Designing an antibody Fv against Microvirga Hfq

An arginine projects from a strand of the RNA-binding protein Hfq from Microvirga, offering a binder a positive charge, hydrogen-bond donors and a long side chain to pack against. Around it lie other strand residues and a short stretch of loop.

Target sequence: MSAQSISTLQDTFLKHLRDNRGEVTIFLANGIRLQGQIKSFDNFTVQLVRGNGTQIVYKHAISAIHPVEPVELTDPASLG

Starting Fv: VH: EVTLKESGPALVKPTQTLTLTCTFSGFSLSTRSYSVGWIRQPPGKALEWLANIYSSDLKFYNPSLKNRLTISKDTSKNQVVLTMTNMDPVDTATYYCARDSELAFDVWGQGTMVTVSS VL: DIQMTQSPSSLSASVGDRVTITCLASEDILDELAWYQQKPGKAPKLLIYAADKLQSGVPSRFSGSGSGTDYTLTISSLQPEDFATYYCQQGFSFPLTFGGGTKVEIK

Computed backbone of the complex, before any changes:
């Protein structure tokens, strides 16, 4: 099976949050909690926007992401 | 209407473990990304944050209390429980539970006074 | 840990006065600041969240301002029911921390 034919659960989650434009809380490993919307992301970073500000958050610094409203994820394999 | 109410003993002896229960209504920890926190206030003094628990079961504790705290939840009963070990007279305070909207503690219980005395 | 320094610790003012309370964070908290009012014998009540946003049901004479490390609560025209202690609180970084409080007395 090619790795390119299966999206990761993380990518599916981030795509949903970005496309839904819902508010999220990002918990960092150092105890900071950031509020905002996910505007974009790549393999290493997440762009978080709030009001007039934007932040680039490195994925390796993230311990958890909470949407304000619960999100039910679709199995990445089923997204084709 | 969102409400929270603290329950537990009014008097605890030094070295004993305090168990406090926060019973809430008007929201749930099973269907929304809410958090419940515990805050205490010694008589005549400032507010001190103790712990938070999220609907995801993510937990945070005040490190100044040297791992004396344990927070848990029972989503089917709409309850959050705080235990605090090795109580000392300096822990005498009013203990509040409150809902954290992720921006602020927007709804508070009335508080319960806990006196630690031999 | 982020320390919150609140000033003054107490003040006396007359009904109708403009009252200003300040809160300094030991590092940038990115507007993650709340203000609470606490009357004697009662639980705190949220007034302002996200530095400048008024909680539903709170009179418009209350306002918040500031950014970075410096934040201010203003009561534009003090009323007799505003006798209380006021607390700031940062929500940016765990552990969550409160200021030491400001006791406002009506004179």
């Amino acid at each position: 099976m090619s790795a390119q034919s299966i999206s990761t659960l993380q990518d599916t989650f981030l795509k949903h949050l970005r496309d839904n434009r819902g508010e999220v809380t990002i918990f960092l490993a150092n105890g900071i909690r950031l509020q905002g919307q996910i505007k974009s992301f790549d393999n290493f970073t997440v762009q978080l926007v709030r009001g007039n500000g934007t932040q680039i958050v490195y994925k390796h610094a993230i311990s958890a992401i909470h949407p304000v409203e619960p999100v039910e994820l679709t199995d990445p394999a089923s997204l084709g | 209407e969102v409400t929270l109410k603290e329950s537990g003993p009014a008097l605890v002896k030094p070295t004993q473990t305090l168990t406090l229960t926060c019973t809430f209504s008007g929201f749930s920890l099973s269907t929304r990304s809410y958090s419940v926190g515990w805050i205490r206030q010694p008589p005549g003094k400032a507010l001190e944050w103790l712990a938070n628990i999220y609907s995801s079961d993510l937990k945070f504790y005040n490190p100044s209390l040297k791992n004396r705290l344990t927070i848990s939840k029972d989503t089917s009963k709409n309850q959050v429980v705080l235990t605090m070990t090795n109580m000392d007279p300096v822990d005498t305070a009013t203990y509040y539970c409150a809902r954290d909207s992720e921006l602020a503690f927007d709804v508070w219980g009335q508080g319960t006074m806990v006196t630690v005395s031999s | 840990d982020i320390q919150m320094t609140q000033s003054p610790s107490s003040l006396s003012a007359s009904v109708g006065d403009r009252v200003t309370i300040t809160c300094l964070a030991s590092e940038d908290i990115l507007d993650e600041l709340a203000w609470y009012q606490q009357k004697p014998g009662k639980a705190p009540k949220l007034l302002i969240y996200a530095a400048d946003k008024l909680q539903s049901g709170v009179p418009s004479r209350f306002s918040g301002s500031g950014s970075g490390t410096d934040y201010t609560l203003t009561i534009s025209s003090l009323q007799p029911e505003d006798f209380a202690t006021y607390y700031c609180q940062q929500g940016f970084s765990f552990p969550l921390t409160f200021g030491g409080g400001t006791k406002v007395e009506i004179k």

Every structure here is a prediction, and every binding outcome is computed from it rather than measured. Numbering is sequential along each chain. Binder residues carry the prefix VH or VL, and residues without one belong to the target.

The arginine is R33. In the starting model it forms a salt bridge with VH D100 and hydrogen bonds with VH Y54 and the VL CDR3 backbone. VH CDR2 covers F27 and H66, VH CDR1 meets the target near V68, and VL CDR1 faces R50. Each candidate is made from the working design, the best so far, and compared with it.

1. VH R32L with VH L58V greatly reduces predicted binding. In the starting design, the CDR1 arginine forms a salt bridge with E69 and the CDR2 leucine rests against F27 and H66. The candidate cannot be placed reliably on the target, so its contacts are unknown. Losing the charge pair or shortening the hydrophobic side chain could each be responsible.

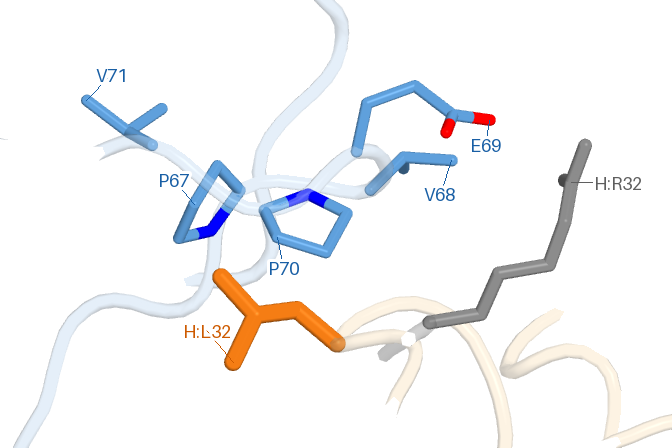
VH R32L near target V68, E69 and P70, laid onto the earlier design's pose, with the old side chain gray, the new one orange and target residues blue. Throughout, dashed lines are the polar contacts of just the one model drawn; the discussion ignores those that don't recur across predictions.

2. With VH S33Y and VL E32Y, predicted binding is improved. The VH CDR1 serine hydrogen-bonds to the P67 backbone and touches V68, whereas the tyrosine lies against H66 and P67. In VL CDR1, a salt bridge to R50 gives way to packing against L34 and R50 and a hydrogen bond to the Q35 backbone. The added aromatic surface may outweigh the loss of VH E102's hydrogen bonds to T25 and Q35, though neither substitution can take sole credit. Both enter the working design.

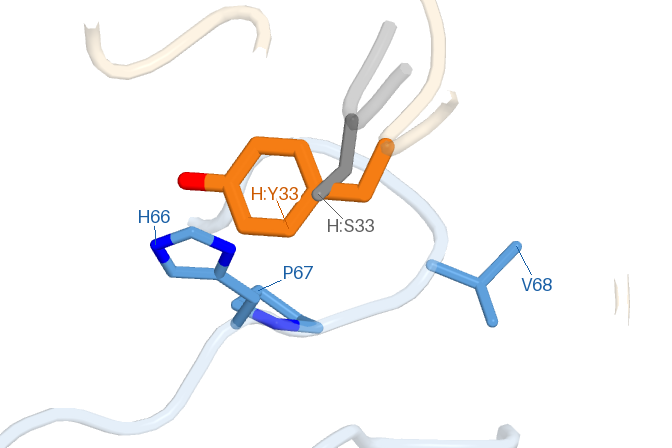
VH S33Y beside target H66, P67 and V68.

3. The candidate carrying VH T31R, VH F60V and VL G91D underperforms by a wide margin in silico. VH position 31 only grazes the target loop with either side chain. In VH CDR2, valine loses the contact that phenylalanine makes with F27. The new VL CDR3 aspartate forms a salt bridge with R33 in place of glycine's backbone hydrogen bond, but VH L103 and VL L96 no longer pack against that arginine. The added charge pair apparently cannot make up for the lost packing.

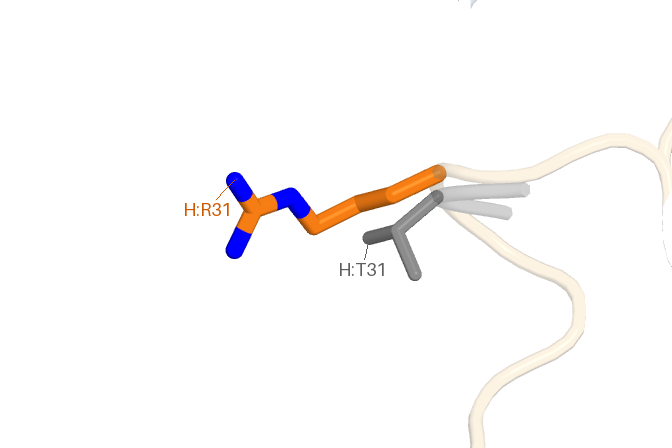
VH T31R, with no target residue near enough to be drawn.

4. Pairing VH L58D with VL G91D sharply reduces predicted binding. The original residues supply packing against F27 and H66 and a backbone hydrogen bond to R33, respectively, and no trustworthy model shows what replaces them. A carboxylate beside the F27 ring would probably shed water at a cost, but the VL substitution may also contribute.

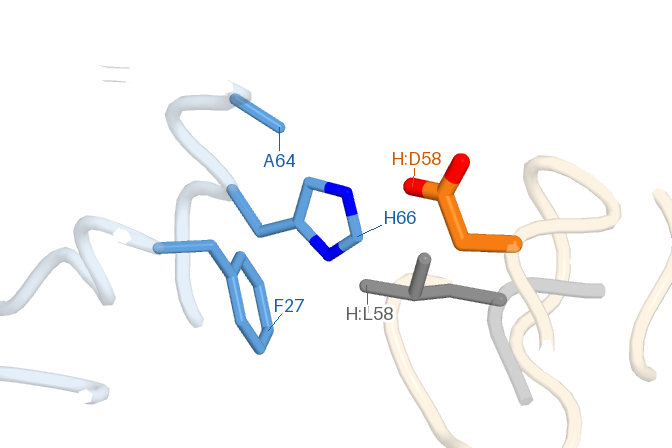
VH L58D with target F27, A64 and H66.

5. VH N52T leaves predicted binding essentially unchanged. This CDR2 asparagine only brushes R33, and threonine makes no consistent contact, while nearby VH S56 gains packing against H66. The position seems to contribute little, and the working design keeps its asparagine.

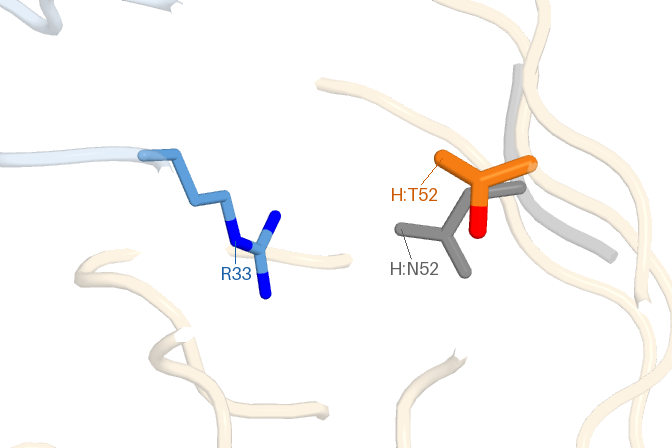
VH N52T near target R33.

6. With VL Y32F, predicted binding is reduced. The ring still lies against L34 and R50 and now also against Q35, but the hydrogen bond to the Q35 backbone is gone. Because only a hydroxyl is removed, the comparison suggests that a polar group here supplies something packing does not.

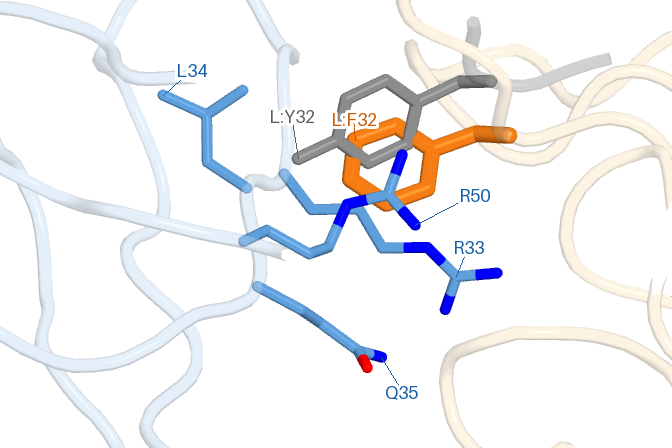
VL Y32F among target L34, Q35 and R50.

7. VL G91R underperforms in silico. Glycine hydrogen-bonds to R33 through its backbone, whereas arginine brings another positive charge close to it. VH L103 loses its packing against R33 and Q35, and VL F92 loses L34. Repulsion and crowding are likely causes, and new contacts with Q35 from VH E102 and VL Y32 do not appear to compensate.

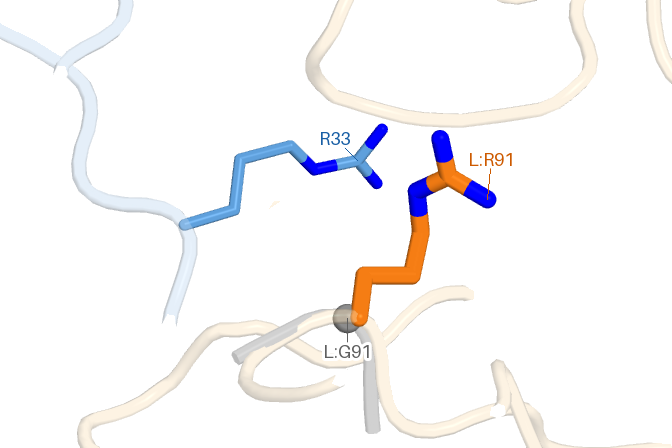
VL G91R next to target R33.

8. Combining VH R32S and VH F60L gives a large reduction in predicted binding. In the working design the arginine merely skims V68, and serine gains a hydrogen bond to the P67 backbone. Leucine touches F27, as phenylalanine does. Although VH L103 loses contact with R33, the contacts do not readily explain so large a drop. Candidate 3 also replaces VH F60, hinting that its ring matters, but neither candidate isolates it.

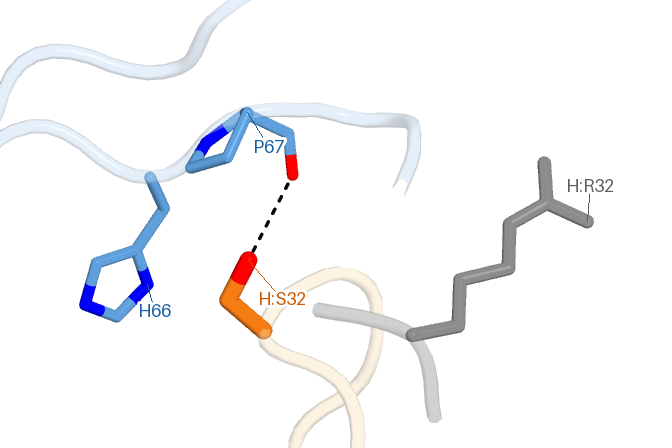
VH R32S near target H66 and P67, with the old binder laid onto the new pose.

9. VH L103F outperforms the working design in silico. Leucine at this CDR3 position contacts R33 and Q35, and phenylalanine keeps these while reaching T25 and L34. A broad, flat ring probably covers the strand surface more fully, including the nonpolar stems of the arginine and glutamine. The substitution is carried forward.

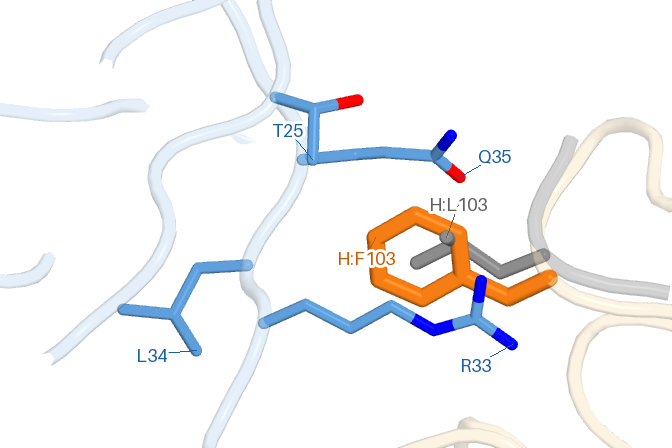
VH L103F against target T25, R33, L34 and Q35.

10. VH Y54I reduces predicted binding. The CDR2 tyrosine spans F27 and H66 and hydrogen-bonds to R33, but isoleucine retains only F27. VH Y33, which in the working design now extends along the target loop, also loses its backbone hydrogen bond with V68 and its packing against E69 and P70. VH Y54 thus seems to link parts of the site and help position CDR1.

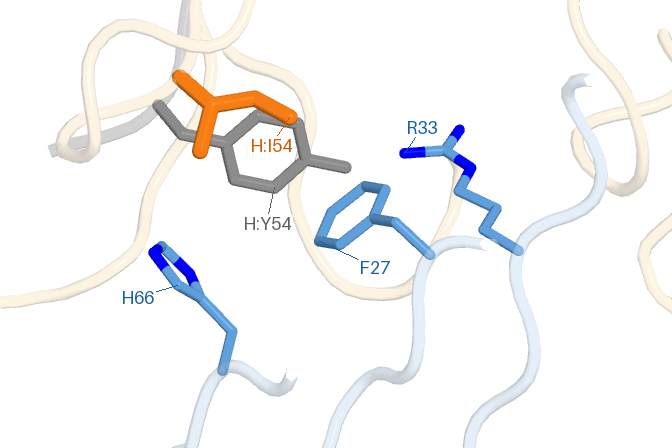
VH Y54I with target F27, R33 and H66.

11. When VH F103R is joined by VL L96S, the candidate underperforms severely in silico. Both original CDR3 side chains pack against R33, and the phenylalanine also covers T25, L34 and Q35. The new complex is too uncertain to read contacts from. Plausibly, the pair strips nonpolar cover from R33 while setting a like charge beside it.

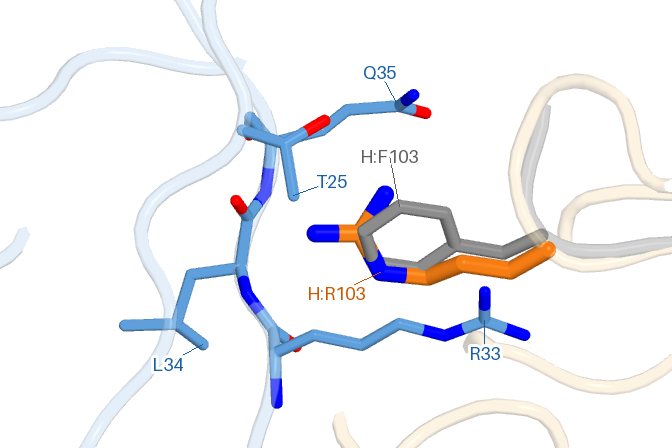
VH F103R laid onto the earlier design's pose, near target T25, R33, L34 and Q35.

12. Together, VH D100N, VH F103L and VL Y32L strongly reduce predicted binding. They remove the charge that pairs with R33, the ring gained in candidate 9, and the tyrosine that hydrogen-bonds to the Q35 backbone. No dependable binding geometry emerges. Candidates 6 and 9 suggest that the latter two changes are costly already, so the share due to VH D100N is unknown.

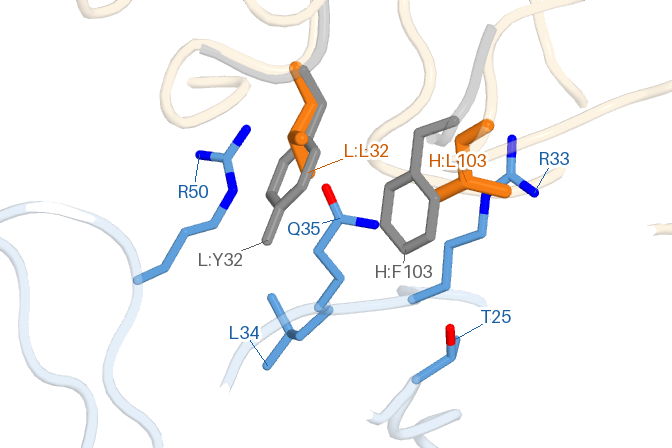
VL Y32L and VH F103L laid onto the earlier design's pose, near target T25, R33, Q35 and R50.

13. With VH N52Q, VH Y54W and VL L96D, predicted binding is reduced. Glutamine, like asparagine, hardly reaches R33. Tryptophan keeps the packing against F27 and H66 but loses the hydrogen bond to R33, and the VL aspartate exchanges packing against R33 for a salt bridge. VH Y33 also loses contacts with H66, P67 and V68. As in candidate 3, another acid at R33 seems unable to offset the accompanying losses.

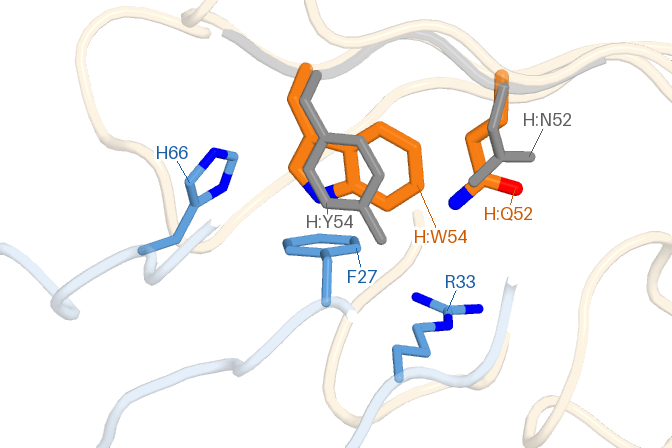
VH Y54W and VH N52Q near target F27, R33 and H66, with the old binder laid onto the new pose.

14. After VH Y33E, predicted binding is about the same. Glutamate gives up tyrosine's packing against P67, E69 and P70, but hydrogen-bonds to H66, rests against H66 and V68, and preserves the backbone hydrogen bond with V68. Polar contact appears able to stand in for aromatic packing here. Tyrosine stays in the working design.

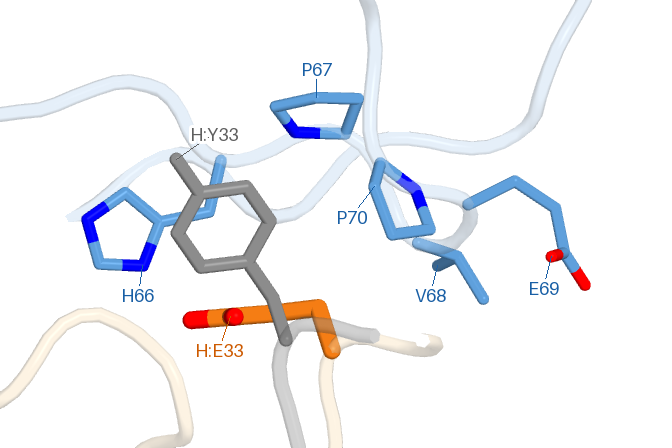
VH Y33E alongside target H66 through P70.

15. The candidate with VL Y32E, VL G91A and VL F92L outperforms the working design in silico. The restored glutamate recovers its salt bridge with R50 and now also hydrogen-bonds to and packs against Q35. Alanine keeps the backbone hydrogen bond to R33. Leucine gives up L34 but retains I32 and the backbone pairing with R33. Elsewhere, VH E102 regains a backbone hydrogen bond to Q35 and no longer sits close to the like-charged E23. Better polar complementarity may explain the gain, but no substitution is isolated. All three are kept.

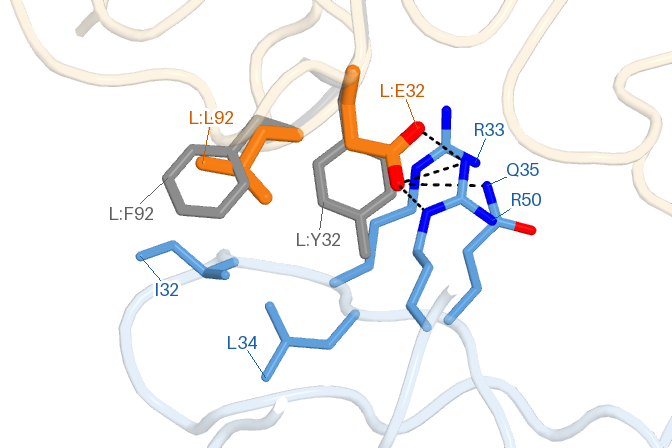
VL F92L and VL Y32E with target I32, R33, L34, Q35 and R50.

Candidate 15 is the best design overall, with a confidently modelled interface and predicted binding greatly improved over the start. Its net substitutions are VH S33Y, VH L103F, VL G91A and VL F92L.

Final Fv: VH: EVTLKESGPALVKPTQTLTLTCTFSGFSLSTRYYSVGWIRQPPGKALEWLANIYSSDLKFYNPSLKNRLTISKDTSKNQVVLTMTNMDPVDTATYYCARDSEFAFDVWGQGTMVTVSS VL: DIQMTQSPSSLSASVGDRVTITCLASEDILDELAWYQQKPGKAPKLLIYAADKLQSGVPSRFSGSGSGTDYTLTISSLQPEDFATYYCQQALSFPLTFGGGTKVEIK

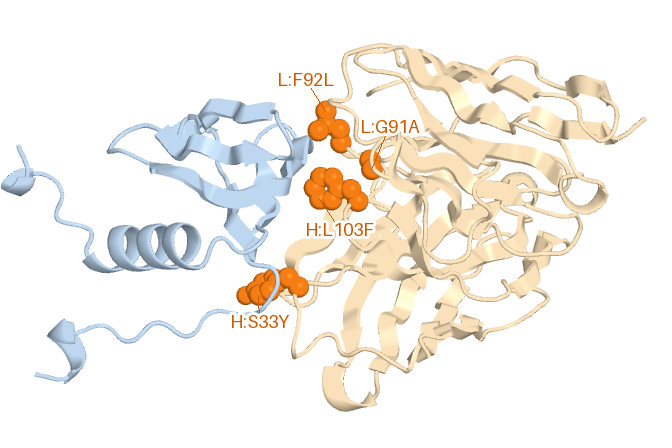
The whole final complex, with Hfq pale blue, the Fv pale orange and side chains that differ from the start as orange spheres.

The predictions favor a binder that surrounds R33 with mixed chemistry: an acid at VH 100, a hydrogen-bonding tyrosine at VH 54, and nonpolar cover from VH F103, VL F94 and VL L96. Single substitutions most clearly support tyrosine at VH 54 and phenylalanine at VH 103. VL CDR3 adds backbone hydrogen bonds to G31 and R33, with a small residue at VL 91 and a hydrophobic one at VL 92 against I32.

On the flanks, the favored designs cover F27 with VH L58 and VH F60, and meet Q35 and R50 with a hydrogen-bonding side chain, glutamate or tyrosine, at VL 32. They also keep VH R32 near E69, although this residue, VH L58 and VH F60 are only ever replaced alongside others. VH 33 accepts tyrosine or glutamate, and VH 52 accepts asparagine or threonine. The predictions argue against placing positive charge beside R33, trading its packing partners for extra acids, or putting smaller or charged side chains over F27.